# Fitting an antibody to bacterial S-adenosylhomocysteine hydrolase

An arginine, several hydroxyl groups and a greasy patch of leucine, valine and proline sit close together at this site on bacterial S-adenosylhomocysteine hydrolase. A binder has to cover the nonpolar surface while compensating the polar groups for the water they lose. Ours is an antibody Fv.

The target, possibly one domain of the protein: MKNSKTLTTRVTERIARKRAKVLIREDFTDLGGYDQVGRILQALVRDGKLIKIGYGLYAKTRISTLNGSTVPAAPLPTLAKEALKRLGVSITPTRAEIDYQQGRSTQVPTGRLIGIQKRFNRKISFKEATINYELNTRQVPY

The starting design: VH: EVQLVESGGGLVQPGGSLRLSCAASGFTFDAYETHWVRQAPGKGLEWVAVIDHVISESAYADSVKGRFTISADTSKNTAYLQMNSLRAEDTAVYYCARENTDSGPRLDYWGQGTLVTVSS VL: DIQMTQSPSSLSASVGDRVTITCRASQDISNYLAWYQQKPGKAPKLLIYSASTLQSGVPSRFSGSGSGTDFTLTISSLQPEDFATYYCQQSKNIPWTFGQGTKVEIK

All structures and changes in binding described here are computed, and none is measured. Numbering runs sequentially along each chain, not by an antibody convention. Each trial modifies the best design so far, called the incumbent.

## Trial 1: heavy-chain E33S+E99Y

Heavy-chain Glu33, in CDR-H1, forms a salt bridge with target Arg62. Both it and CDR-H3 Glu99 hydrogen-bond to target Thr65. Should E33S+E99Y be considered a downgrade?

Prediction: Yes, a downgrade. The variant cannot be placed reliably. Losing the salt bridge is a plausible cause, but the paired changes cannot be judged separately.

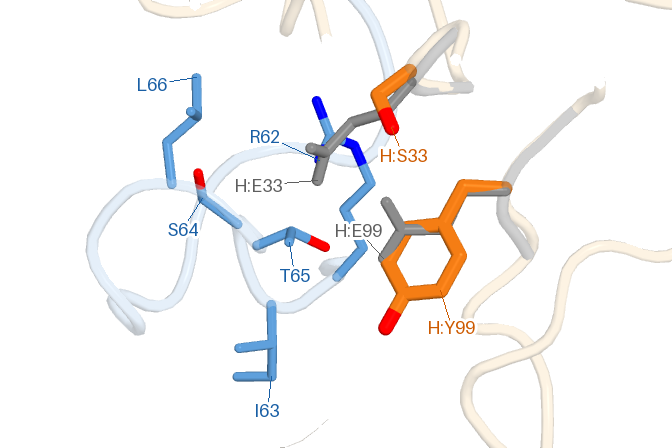
Heavy-chain E33S+E99Y overlaid on the earlier pose, with old side chains gray, new ones orange and target residues, including Arg62 and Thr65, blue. Only one of the repeated predictions is pictured each time, with dashes for its possible hydrogen bonds; a bond that most other predictions lack is treated as absent in the text.

## Trial 2: heavy-chain D52E

Heavy-chain Asp52, in CDR-H2, pairs its charge with target Arg62, hydrogen-bonds to target Ser64 and rests against target Leu66. Which binds more strongly, D52E or the incumbent?

Prediction: The incumbent. The new contacts are uncertain. Glutamate keeps the charge but adds a methylene, so the carboxylate's exact placement probably matters.

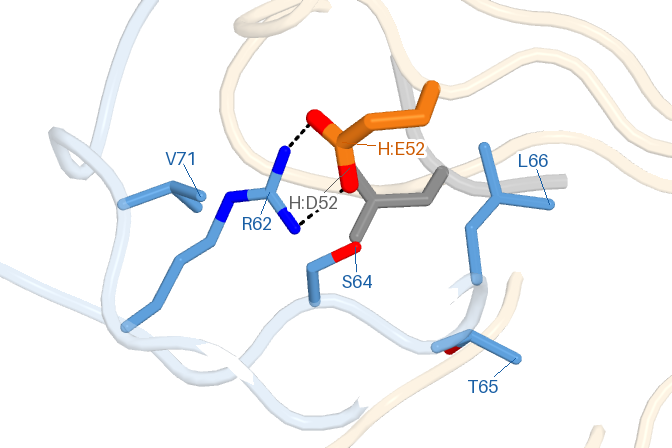
Heavy-chain D52E beside target Arg62, Ser64 and Leu66.

## Trial 3: heavy-chain A31M+T101W

Heavy-chain Ala31, in CDR-H1, grazes target Arg62, Ala73 and Ala74, while CDR-H3 Thr101 brushes target Arg62, Ile63 and Thr65. Would A31M+T101W be preferred?

Prediction: No, the incumbent is expected to bind better. No dependable arrangement emerges. Either larger side chain may crowd the interface, since light contact need not mean spare room.

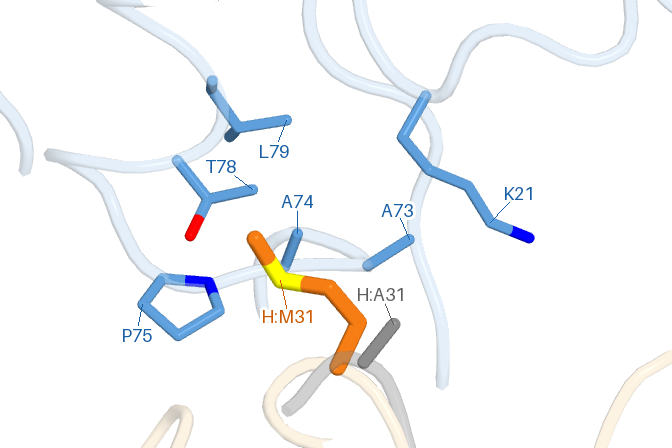
Heavy-chain A31M superimposed on the earlier pose near target Lys21, Ala73 and Ala74.

## Trial 4: heavy-chain D52Y + light-chain W96T

Heavy-chain Asp52 engages target Arg62, Ser64 and Leu66, and light-chain Trp96, in CDR-L3, lies against target Thr65. Does D52Y+W96T make a better, worse or equivalent binder?

Prediction: A worse binder. Its geometry is unresolved. Tyrosine removes a charge and threonine removes a broad packing surface, and either loss could be responsible.

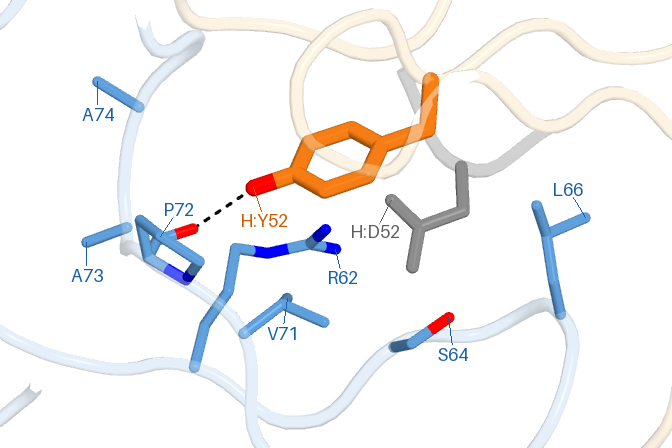
Heavy-chain D52Y with target Arg62, Ser64, Leu66 and Val71.

## Trial 5: heavy-chain T101V

Heavy-chain Thr101 only skims target Arg62, Ile63 and Thr65. Valine has nearly the same shape, with a methyl in place of the hydroxyl. Would T101V bind better or worse?

Prediction: Worse than the incumbent. The variant has no clear placement. The hydroxyl may help organize the loop or nearby water, though the contacts do not show this.

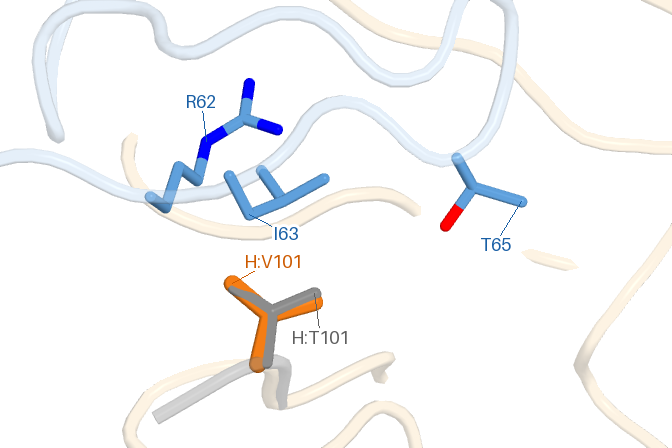
Heavy-chain T101V laid over the earlier pose beside target Arg62, Ile63 and Thr65.

## Trial 6: heavy-chain T101L

Leucine offers a longer nonpolar reach from heavy-chain Thr101's spot at the edge of target Arg62, Ile63 and Thr65. Does T101L raise, lower or preserve binding?

Prediction: It lowers modelled binding. No new packing can be established. Threonine's small, polar side chain seems to suit this edge better than a hydrocarbon.

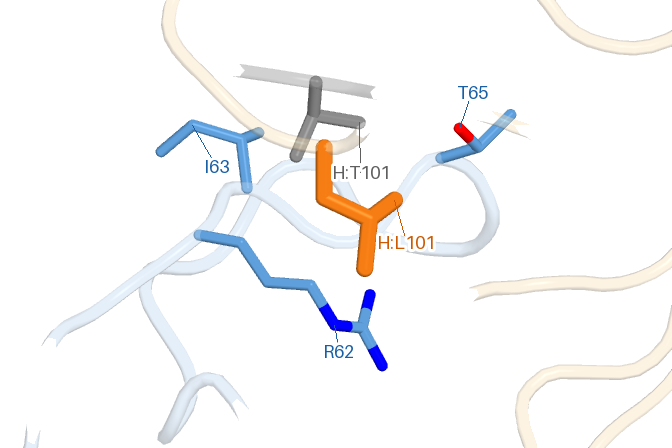
Heavy-chain T101L mapped onto the earlier pose with target Arg62, Ile63 and Thr65.

## Trial 7: heavy-chain Y32M+D52T

Heavy-chain Tyr32, in CDR-H1, has no lasting contact with the target, whereas heavy-chain Asp52 meets target Arg62, Ser64 and Leu66. Is Y32M+D52T a step down?

Prediction: Yes, a step down. How it sits is unclear. Neutral threonine cannot keep the salt bridge, a likely cost, although removing the tyrosine might also unsettle CDR-H1.

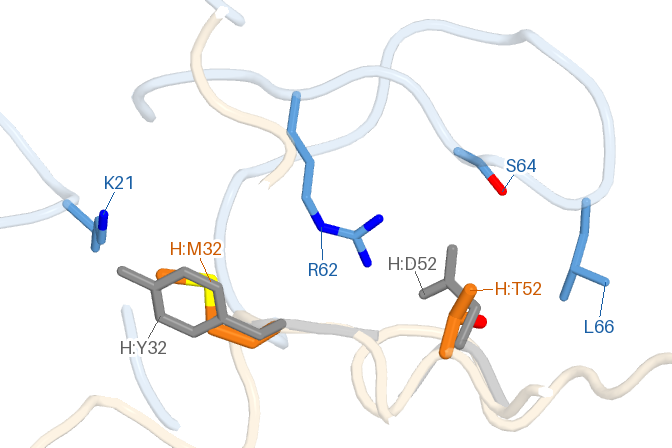
Heavy-chain Y32M+D52T overlaid on the earlier pose near target Lys21, Arg62, Ser64 and Leu66.

## Trial 8: heavy-chain T101E

Heavy-chain Thr101 makes glancing contact with target Ile63, Thr65 and the positively charged Arg62. Rank T101E against the incumbent: which binds more strongly?

Prediction: The incumbent appears stronger. The glutamate's partners cannot be assigned. With acidic and nonpolar replacements both falling short, threonine's particular size and hydroxyl may be what this loop needs.

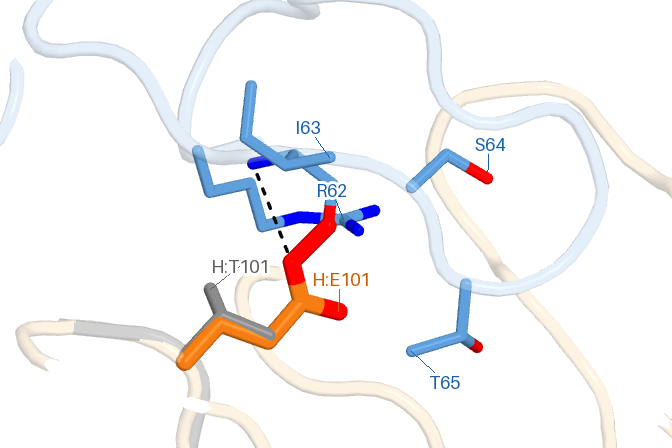
Heavy-chain T101E with target Arg62, Ile63, Ser64 and Thr65.

## Trial 9: heavy-chain P105I + light-chain I94L

Heavy-chain Pro105, in CDR-H3, makes no consistent target contact. Light-chain Ile94, in CDR-L3, leans on target Thr65. Would P105I+I94L be preferred for engaging the target?

Prediction: Yes, it is expected to bind better and becomes the incumbent. Light-chain Leu94 touches target Leu66 as well as Thr65, while heavy-chain Ile105 finds no steady partner. Wider nonpolar coverage may help, but so might replacing the rigid proline.

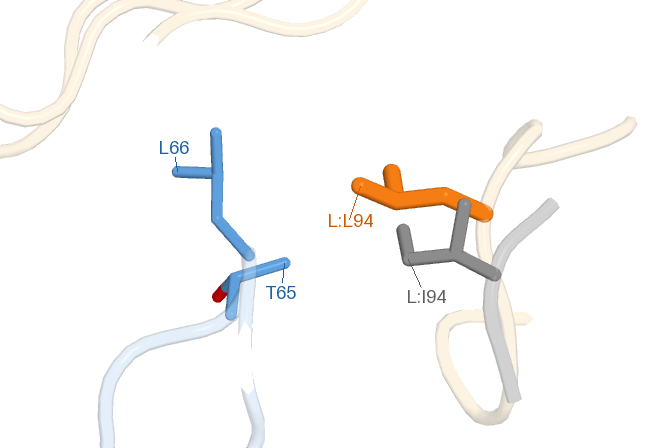
Light-chain I94L beside target Thr65 and Leu66.

## Trial 10: heavy-chain V54L+S58P

In CDR-H2, heavy-chain Val54 nestles among target Arg62, Val71, Ala74 and Pro75, and heavy-chain Ser58 grazes target Leu66. Is V54L+S58P better, worse or equivalent?

Prediction: Far worse. No trustworthy pose results. Leucine may overfill a snug space, or proline may distort the backbone, and this trial cannot distinguish them.

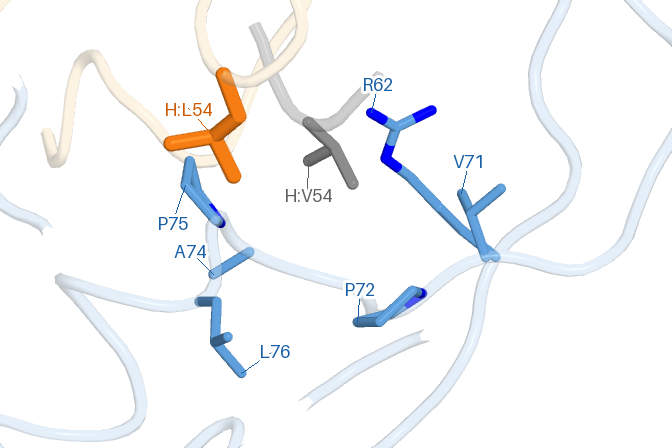
Heavy-chain V54L superimposed on the earlier pose among target Arg62, Val71, Ala74 and Pro75.

## Trial 11: heavy-chain D52H

Here an imidazole ring replaces the carboxylate of heavy-chain Asp52, next to target Arg62, Ser64 and Leu66. Would D52H bind better or worse?

Prediction: Much worse than the incumbent. Its contacts remain undetermined. Histidine is bulkier and mostly neutral, and the variants tried here together suggest a need for both short reach and negative charge.

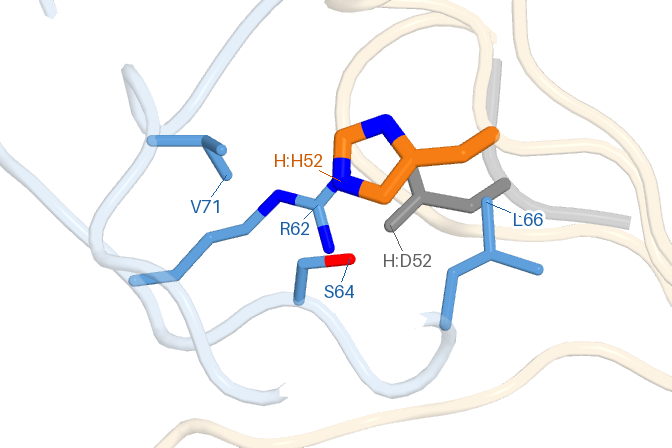
Heavy-chain D52H with target Arg62, Ser64, Leu66 and Val71.

## Trial 12: heavy-chain E57K

Heavy-chain Glu57, in CDR-H2, lightly touches target Leu66 and Asn67. Does reversing its charge with E57K raise, lower or preserve binding?

Prediction: It raises computed binding greatly, and the change is kept. Heavy-chain Lys57 merely brushes target Leu66. Elsewhere, heavy-chain Ala31 gains packing against target Lys21, and heavy-chain Val54 loses its packing against target Arg62. These shifts do not readily explain so large a gain.

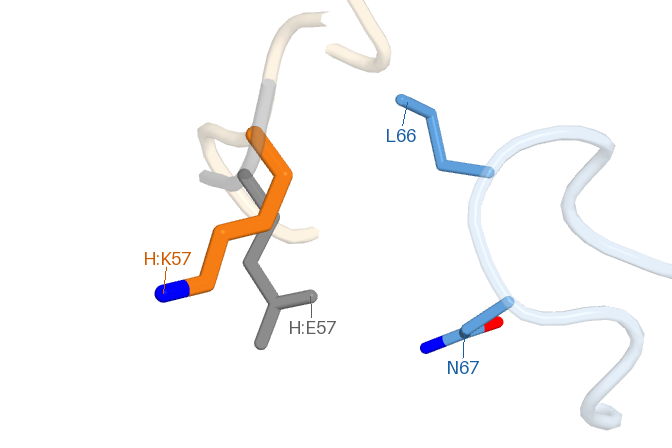
Heavy-chain E57K near target Leu66 and Asn67.

## Trial 13: heavy-chain S56K+E99L

Heavy-chain Ser56, in CDR-H2, has no regular partner on the target, while heavy-chain Glu99 hydrogen-bonds to target Thr65. Should S56K+E99L count as a downgrade?

Prediction: No, an upgrade, and it becomes the incumbent. Heavy-chain Leu99 presses against target Thr65, and heavy-chain Lys56 makes no stable contact. Target Thr65 also gains a hydrogen bond from heavy-chain Glu33 and loses its packing with light-chain Leu94. Covering that threonine with leucine may cost less than burying another acid, though neither change is tested alone.

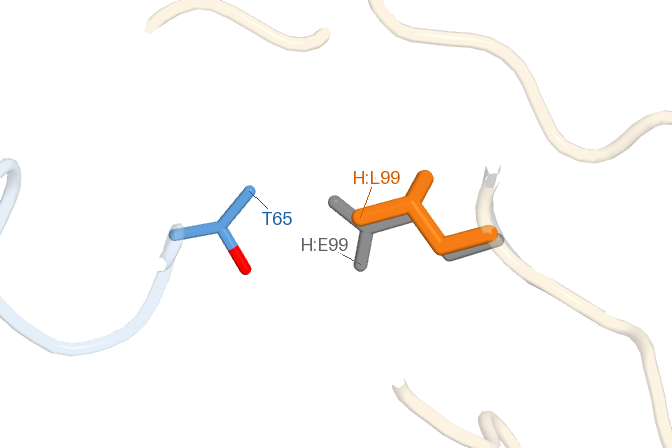
Heavy-chain E99L beside target Thr65.

## Trial 14: heavy-chain V54A+I105V

In the incumbent, heavy-chain Val54 fits against target Val71, Pro72, Ala74 and Pro75, and heavy-chain Ile105 now reaches target Thr65. Which binds more strongly, V54A+I105V or the incumbent?

Prediction: The incumbent, by a wide margin. Heavy-chain Ala54 keeps only target Ala74 and Pro75, and heavy-chain Val105 no longer holds target Thr65. Trimming these side chains probably leaves gaps, with each one's share of the loss unknown.

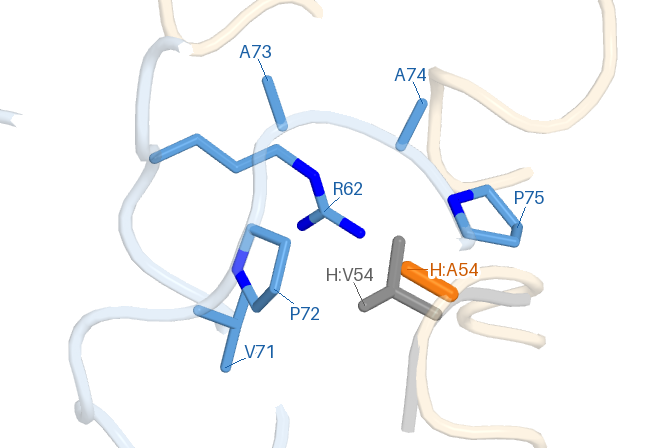
Heavy-chain V54A among target Val71, Pro72, Ala74 and Pro75.

## What this target wants

The best design comes from trial 13 and carries heavy-chain S56K+E57K+E99L+P105I with light-chain I94L. It is predicted to bind far better than the start, with a confidently modelled interface.

The final design: VH: EVQLVESGGGLVQPGGSLRLSCAASGFTFDAYETHWVRQAPGKGLEWVAVIDHVIKKSAYADSVKGRFTISADTSKNTAYLQMNSLRAEDTAVYYCARLNTDSGIRLDYWGQGTLVTVSS VL: DIQMTQSPSSLSASVGDRVTITCRASQDISNYLAWYQQKPGKAPKLLIYSASTLQSGVPSRFSGSGSGTDFTLTISSLQPEDFATYYCQQSKNLPWTFGQGTKVEIK

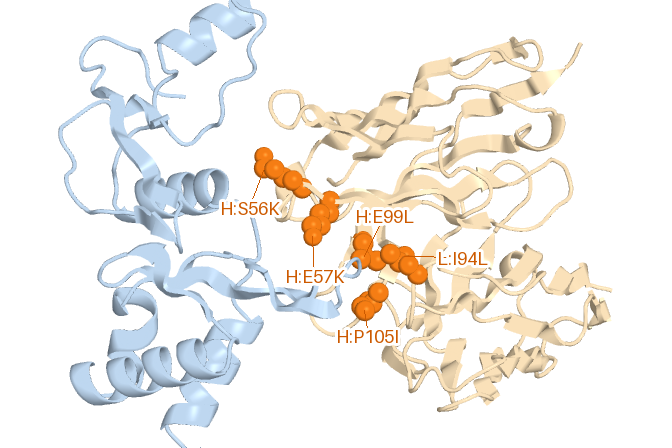
The whole final complex, with the target pale blue, the binder pale orange and side chains that differ from the start as orange spheres.

The predictions favor precisely placed acids around target Arg62: heavy-chain Glu33, which also hydrogen-bonds to target Thr65, and heavy-chain Asp52, which also hydrogen-bonds to target Ser64. Heavy-chain Ala31 offers that arginine a backbone hydrogen bond. Heavy-chain Asp30 and framework Asp73, both untested, hydrogen-bond to target Thr78 and Tyr100 respectively.

Around this polar center, they favor nonpolar cover. Heavy-chain Leu99 and Ile105 join light-chain Trp96 over target Thr65, and heavy-chain Val50 and light-chain Leu94 meet target Leu66. Heavy-chain Val54 and Ile55 lie against target Val71, with the binder's valine also covering target Pro72, Ala74 and Pro75. At the rim, lysine is strongly favored over glutamate at heavy-chain position 57, for unclear reasons.

The predictions argue against lengthening or neutralizing heavy-chain Asp52, and against replacing heavy-chain Thr101 despite its faint contacts. More tentatively, because the evidence comes from paired changes, they discourage resizing heavy-chain Val54 or giving up heavy-chain Glu33 or light-chain Trp96.